Binder substitutions against 6-carboxy-5,6,7,8-tetrahydropterin synthase

The target is 6-carboxy-5,6,7,8-tetrahydropterin synthase from Pseudonocardiaceae.

Target sequence: MYEISEHYTFVATHEILGLQSTHPCHGVHMHQWSVEVVLFAASLLPTDGPAETAALEPLRRYVTTELEARHLNDVLVGDPTPARLAGHLVRWCRSHLGGYVTETLHSVAVSAGRASRARCLAIRGRDGVR

Starting minibinder sequence: MKVEFTEEDKKYLTDNQGFNPKYLDQLQKFINGEIKLKDIPKALREVFLRQKKEIKKKRGLKN

Modelled complex:
């Protein structure tokens, strides 16, 4: 069994709505968001590394072209937390990536700035995905 | 008036204010009028306006 991981970063804003204007976390905040994608594979693709990287290329483009410089409140349902973004990205991978990625995807982890990392597992039966 | 960020300015913006270094060059251009607010991604405009105000305050540039 092989663990294969890729890391991406992007810059985006978010706001936790419903805070009073005097709350220290009120308003729009800009963070660097870190994304880790983990695949567990029983065997490697014939051209290890380049082939796995190529399979994740649509995700890299999504992060760098569709999430970069966005207001994540406009992308996610509910307040944009690392956990909600991680869940969104698991679902996004299942919907947009080929069979190699969807069969081997273990998890997506997200952190924002200095905050703790949240990990969403891509396990069978919990999200209705194999 | 044109501003060139010193190392102290960059440290203030990133370490103190949490501004991302990826956008420091754009912020400098914005402050200098080399790019307009409309040229900044919509989501970042409020942050850029806030940081322009804070860096001018830090440097004592109130006029």
């Amino acid at each position: 069994m092989y663990e294969i991981s890729e890391h991406y970063t992007f810059v985006a804003t978010h706001e936790i709505l419903g805070l009073q204007s005097t709350h220290p976390c009120h308003g729009v905040h800009m963070h660097q968001w870190s994304v880790e994608v983990v695949l567990f594979a029983a065997s490697l693709l014939p051209t290890d590394g380049p082939a796995e990287t190529a399979a994740l290329e649509p995700l890299r483009r999504y992060v760098t072209t569709e999430l970069e410089a966005r207001h994540l409140n406009d992308v996610l349902v509910g307040d944009p937390t690392p956990a909600r973004l991680a869940g969104h990205l698991v679902r996004w991978c299942r919907s947009h990536l080929g069979g190699y990625v969807t069969e081997t995807l273990h998890s997506v982890a997200v952190s924002a700035g200095r905050a703790s990392r949240a990990r969403c597992l891509a396990i069978r039966g919990r999200d209705g995905v194999r | 008036m044109k501003v060139e960020f010193t190392e102290e300015d960059k440290k203030y913006l990133t370490d103190n204010q949490g501004f991302n270094p990826k956008y420091l060059d754009q912020l400098q251009k914005f402050i200098n009028g080399e790019i307009k607010l409309k040229d900044i991604p919509k989501a970042l405009r409020e942050v850029f306006l806030r940081q322009k105000k804070e860096i001018k305050k830090k440097r004592g540039l109130k006029n």

All structures and outcomes here are computed predictions, untested by experiment.

1. Q: What does p.Ala43Lys + p.Leu61Ile do to the starting binder, our first baseline? A: The candidate is predicted to bind far worse. In the baseline, Ala43 of helix 3 rests against target Arg70 and His71, while loop residue Leu61 has no stable partner. The candidate cannot be placed reliably on the target. A long, positive lysine may suit that arginine poorly, though neither substitution is tested alone.

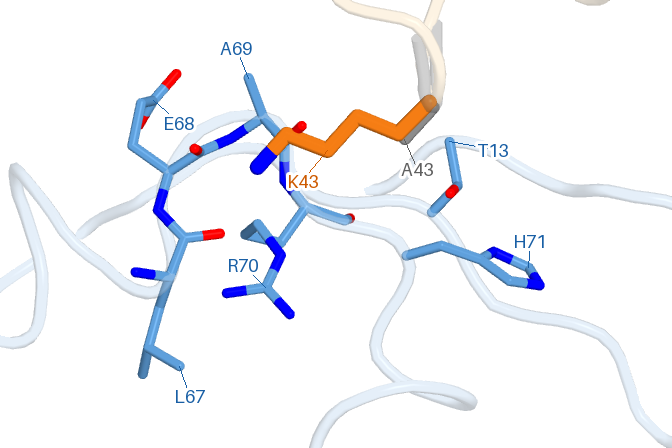
Binder p.Ala43Lys overlaid on the baseline pose, with the old side chain gray, the new one orange and target residues, including Arg70 and His71, blue. The close-ups each come from a single predicted structure, whose polar contacts are dashed; only those that persist from model to model count as bonds in the text.

2. Q: How does p.Asn20Gln + p.Pro41Tyr, in the binder's loops, fare? A: Predicted affinity is essentially unchanged, and the baseline stays. The longer Gln20 keeps asparagine's contact with target Val11 and also reaches target Gln32. Tyr41 lies against target Ala69, as proline does. Both sites appear to accept larger side chains without a net benefit.

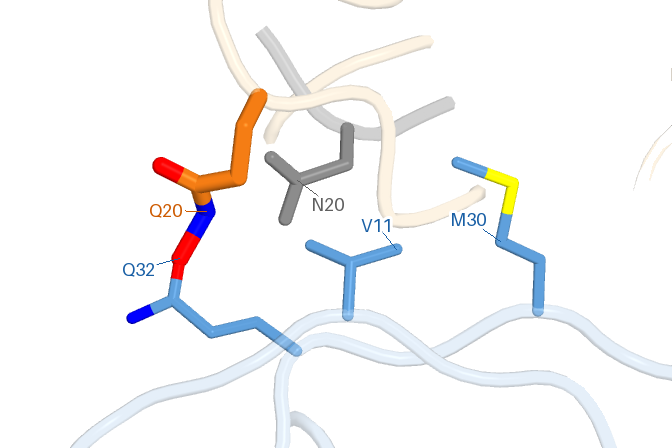
Binder p.Asn20Gln with target Val11, Met30 and Gln32.

3. Q: What follows from p.Gln17Asp + p.Leu44Phe, in helices 1 and 3? A: The pair is predicted to boost binding and becomes the baseline. Unlike Gln17, binder Asp17 hydrogen-bonds to target His31. Phe44 retains leucine's contacts with target Met30 and Ala69 and extends to the target's strand residues Val11, Ala12 and Thr13. The broad ring plausibly covers this largely nonpolar patch more fully, but either substitution could supply the gain.

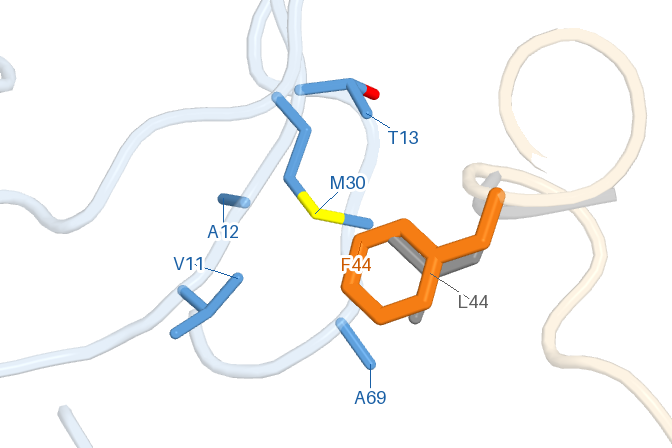
Binder p.Leu44Phe with target Val11, Ala12, Thr13, Met30 and Ala69.

4. Q: And p.Tyr23Met + p.Ala43Gln, in helices 2 and 3? A: Predicted affinity decreases sharply, and the binder's placement becomes uncertain. Baseline Tyr23 leans on target Val11 and hydrogen-bonds to target Glu68, a bond that methionine's side chain cannot donate. Glutamine also adds bulk where Ala43 meets target Arg70 and His71. Either could be responsible.

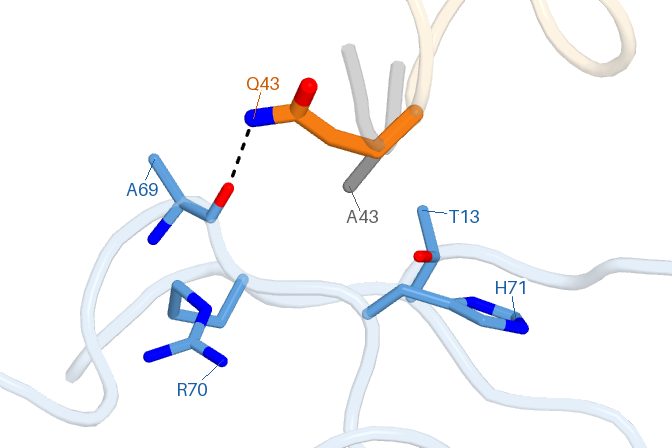
Binder p.Ala43Gln with target Ala69, Arg70 and His71.

5. Q: What is the effect of p.Asp17Pro + p.Phe48Tyr? A: This candidate is predicted to bind worse. Binder Pro17 lacks aspartate's hydrogen bond to target His31, while position 48, in helix 3, only grazes target Met30 with either ring. Proline has no backbone amide hydrogen and may disturb helix 1, so the lost contact need not be the cause.

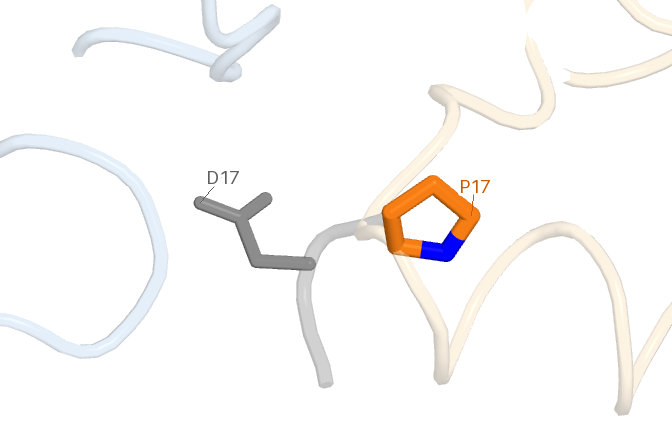
Binder p.Asp17Pro, with the baseline overlaid on the new pose and no target residue near enough to show.

6. Q: What happens with the acidic pair p.Thr6Asp + p.Ala43Glu? A: It is predicted to diminish binding greatly. Loop position 6 has no lasting target contact before or after, and Glu43 meets target Arg70 and His71 as alanine does. Binder Tyr23 and Val47 even gain contacts with target Met30 and Val28, respectively. The contacts leave the decline unexplained, although glutamate notably forms no salt bridge with the neighbouring arginine.

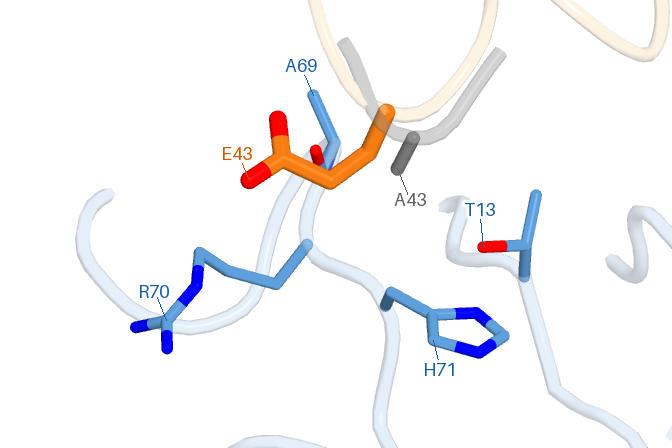
Binder p.Ala43Glu with target Ala69, Arg70 and His71.

7. Q: How does helix 3 take p.Phe44Tyr + p.Glu46Arg? A: Predicted affinity decreases. Tyr44 hydrogen-bonds to the backbone of target Val11 but loses phenylalanine's contact with target Ala12. Arg46 stays against target Val28 and adds a salt bridge to target Glu15. Binder Tyr23 and Val47 gain packing, but Tyr23 gives up its bond to target Glu68. The new polar interactions may not repay the cost of taking a hydroxyl out of water.

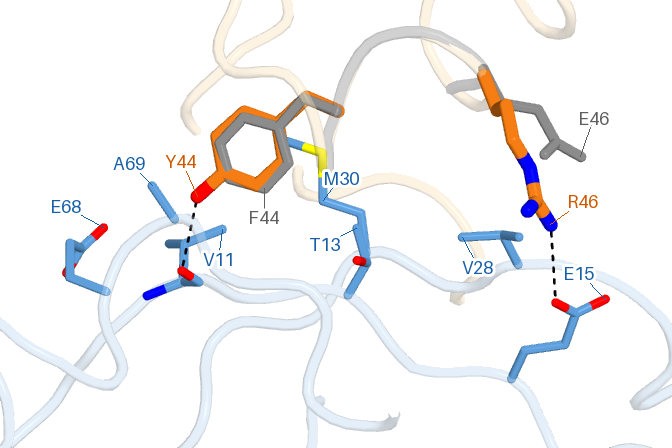
Binder p.Phe44Tyr + p.Glu46Arg with target residues including Val11, Glu15, Val28 and Met30.

8. Q: What about p.Asn20Ser + p.Phe44Tyr? A: The candidate is predicted to bind much worse. Ser20 touches target Val11 and Met30, as baseline Asn20 does. Tyr44 keeps the ring's contacts and adds hydrogen bonds to the target backbone at Val11 and Ala69, while binder Tyr23 and Phe48 settle against target Met30. The contacts do not explain the loss, but both Tyr44 candidates decline, suggesting that this patch prefers a nonpolar ring.

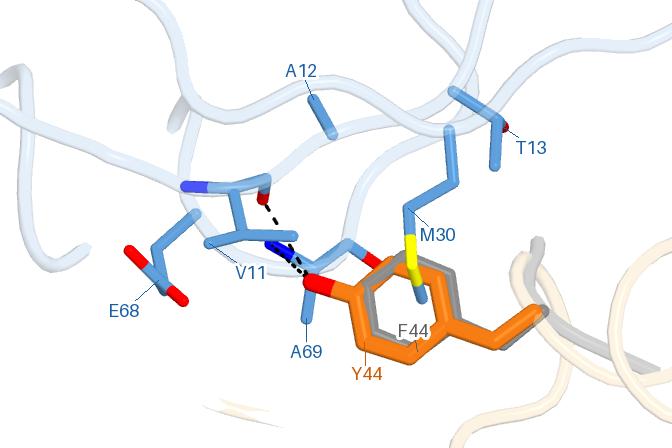
Binder p.Phe44Tyr with target Val11, Ala12, Thr13, Met30 and Ala69.

9. Q: Where does p.Lys22His + p.Val47Leu, in helices 2 and 3, lead? A: It is predicted to diminish binding. His22 loses lysine's salt bridge to target Glu68, while Leu47 keeps valine's contact with target Met30. Binder Glu46 and Arg50 both release target Val28, and Asn20 leaves target Val11, although binder residues 17, 18 and 20 gain contacts along target Met30 to Gln32. Perhaps the larger leucine shifts helix 3, though its effect is not isolated.

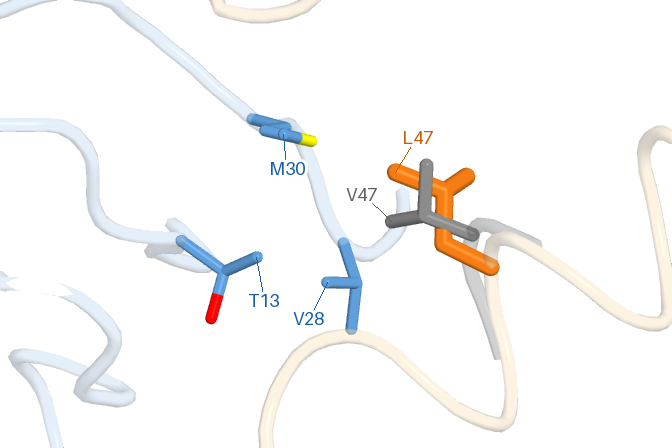
Binder p.Val47Leu with target Thr13, Val28 and Met30.

10. Q: What comes of p.Asp17Asn + p.Lys22Asn? A: Predicted affinity decreases steeply. Neither asparagine holds a target contact, so the hydrogen bond to target His31 and the salt bridge to target Glu68 disappear. Binder Asn20 gains a bond to target Gln32, and Tyr23 a contact with target Met30. The cause could be the lost interactions together or asparagine's poor fit to helices.

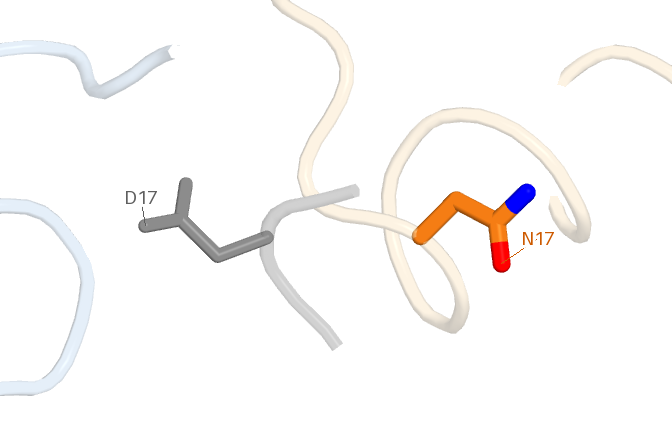
Binder p.Asp17Asn, with the baseline overlaid on the new pose and no target residue within drawing range.

11. Q: How does p.Phe44Leu + p.Arg50Glu compare with the baseline? A: It is predicted to bind far worse. Leu44 still touches target Met30 and Ala69 but no longer reaches Val11, Ala12 or Thr13. Further along helix 3, Glu50 loses arginine's hydrogen bond to the backbone of target Val28, and binder Glu46 leaves that residue too. Reduced nonpolar coverage and the missing hydrogen-bond donor may both contribute.

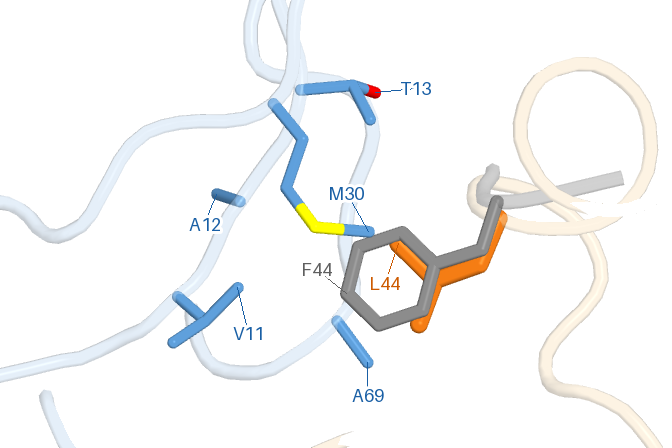
Binder p.Phe44Leu with target Val11, Ala12, Thr13, Met30 and Ala69.

12. Q: What does p.Tyr23Phe + p.Phe44Gly do? A: The pair is predicted to diminish binding severely, and no dependable bound arrangement emerges. Phe23 lacks the hydroxyl that can bond to target Glu68, and Gly44 has no side chain to cover the patch around target Val11 and Met30. Removing both features probably leaves too little to position the binder.

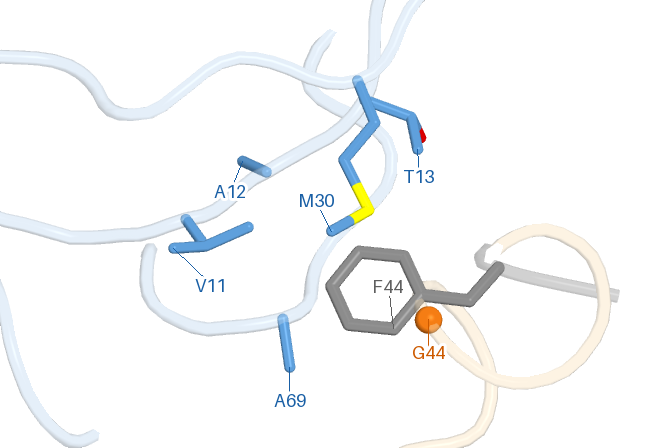
Binder p.Phe44Gly with target Val11, Ala12, Thr13, Met30 and Ala69.

13. Q: How does helix 1 take p.Thr14Ser + p.Asp17Gly? A: Predicted affinity increases, and this candidate becomes the baseline. Position 14 has no consistent target contact either way. Gly17 only brushes target Met30 and His31, giving up aspartate's hydrogen bond. Binder Asn20 also leaves target Val11, and Lys22 loses its salt bridge to target Glu68. These losses do not explain the gain, but they suggest that those interactions are dispensable here.

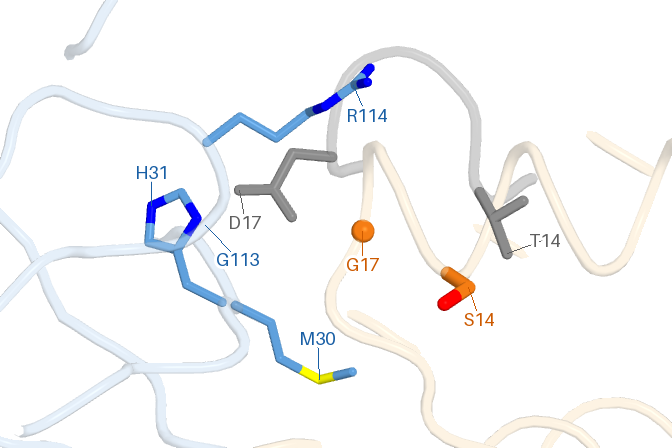
Binder p.Thr14Ser + p.Asp17Gly with target Met30, His31, Gly113 and Arg114.

14. Q: What results from p.Phe19Glu + p.Phe44Met? A: The candidate is predicted to bind much worse. Binder loop residue Phe19 lies against target Met30, whereas Glu19 merely skims target Gln32, Gly113 and Arg114. Met44 keeps target Val11, Met30 and Ala69 but loses Ala12 and Thr13. New hydrogen bonds, from binder Ser14 to target Arg114 and between the backbones of binder Gly17 and target Met30, apparently cannot replace the aromatic packing.

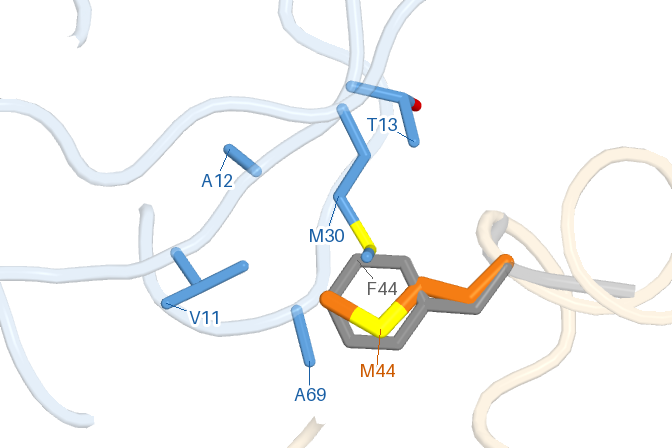
Binder p.Phe44Met with target Val11, Ala12, Thr13, Met30 and Ala69.

15. Q: And p.Gly18Asn + p.Tyr23Trp? A: Predicted affinity decreases greatly. Loop residue Gly18 makes only glancing contact, while Asn18 hydrogen-bonds to target His31 and the backbone of target Met30. Trp23 preserves tyrosine's packing with target Val11 and its bond to target Glu68. The contacts offer no explanation. The loop may need glycine's flexibility, or tryptophan may be too bulky.

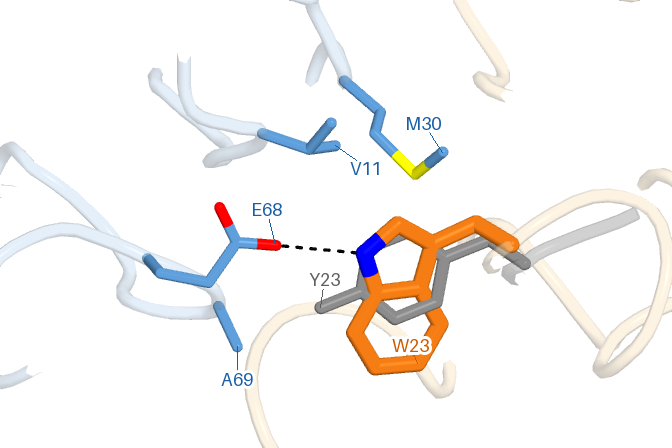
Binder p.Tyr23Trp with target Val11, Met30, Glu68 and Ala69.

16. Q: What happens with p.Pro41Val + p.Ala43Tyr? A: It is predicted to diminish binding drastically. Baseline Pro41 touches target Ala69 and Ala43 touches target Arg70 and His71, but the candidate's position is too uncertain to assign contacts. Since position 41 appears to tolerate tyrosine in candidate 2, crowding at 43 seems the likelier cause, though valine may contribute.

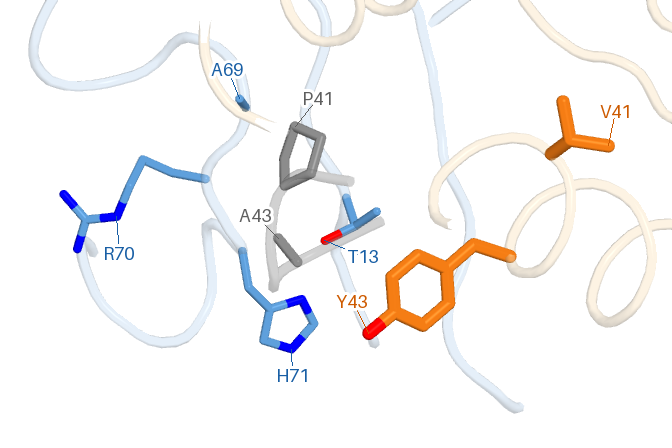
Binder p.Pro41Val + p.Ala43Tyr overlaid on the baseline pose, with target Thr13, Ala69, Arg70 and His71.

17. Q: How does p.Ala43Leu + p.Glu46Phe fare? A: It is predicted to bind far worse, with no trustworthy placement on the target. Baseline Ala43 meets target Arg70 and His71, and Glu46 meets target Val28. Phe46 may play a part, but nonpolar leucine joins charged, polar and aromatic replacements at 43 in accompanying a large decline, which points to size as the shared problem.

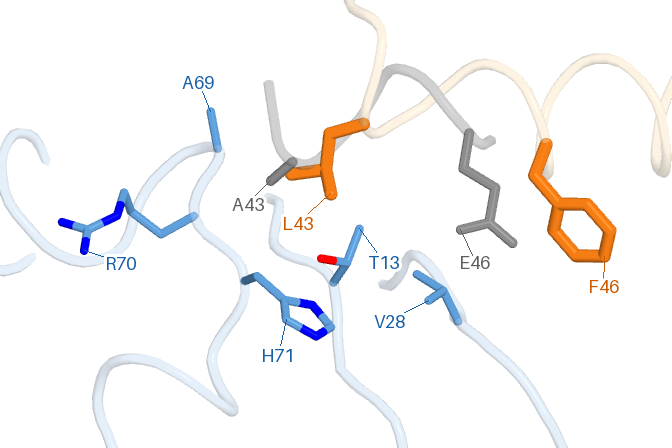
Binder p.Ala43Leu + p.Glu46Phe with target residues including Val28, Arg70 and His71.

The best design overall is candidate 13. It carries p.Thr14Ser + p.Gln17Gly + p.Leu44Phe relative to the start and is predicted to bind far better than that design, with a confidently modelled interface.

Final sequence: MKVEFTEEDKKYLSDNGGFNPKYLDQLQKFINGEIKLKDIPKAFREVFLRQKKEIKKKRGLKN

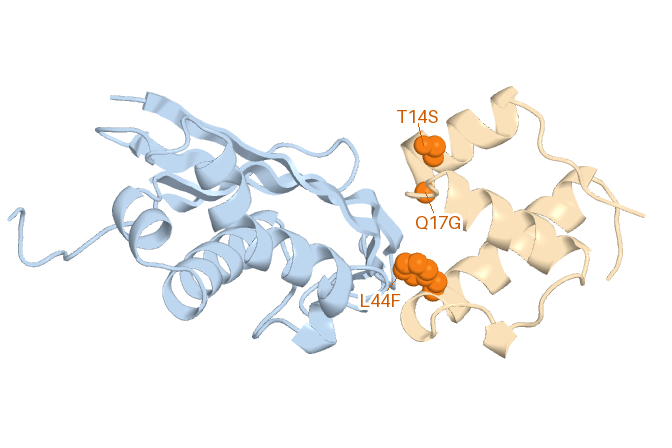
The whole final complex, with the target pale blue, the binder pale orange and side chains that differ from the start as orange spheres.

The predictions favor a binder that covers target Val11, Ala12, Thr13, Met30 and Ala69 with nonpolar side chains. Binder Phe44 spans that patch, supported by Phe19 and Val47 on target Met30 and by the more tolerant position 41 on target Ala69. Around this core, they favor a small alanine at 43 against target Arg70 and His71, a tyrosine at 23 linking target Val11 and Glu68, and a hydrogen-bond donor, Arg50, for the backbone of target Val28, with binder Glu46 packed alongside.

They disfavor larger residues at binder position 43, a hydroxyl or a smaller side chain at 44, and acidic residues at 19 or 50. Because every candidate pairs two substitutions, these preferences are inferences. Extra hydrogen bonds and salt bridges are no guarantee of higher predicted affinity against this target, where nonpolar fit appears to matter more.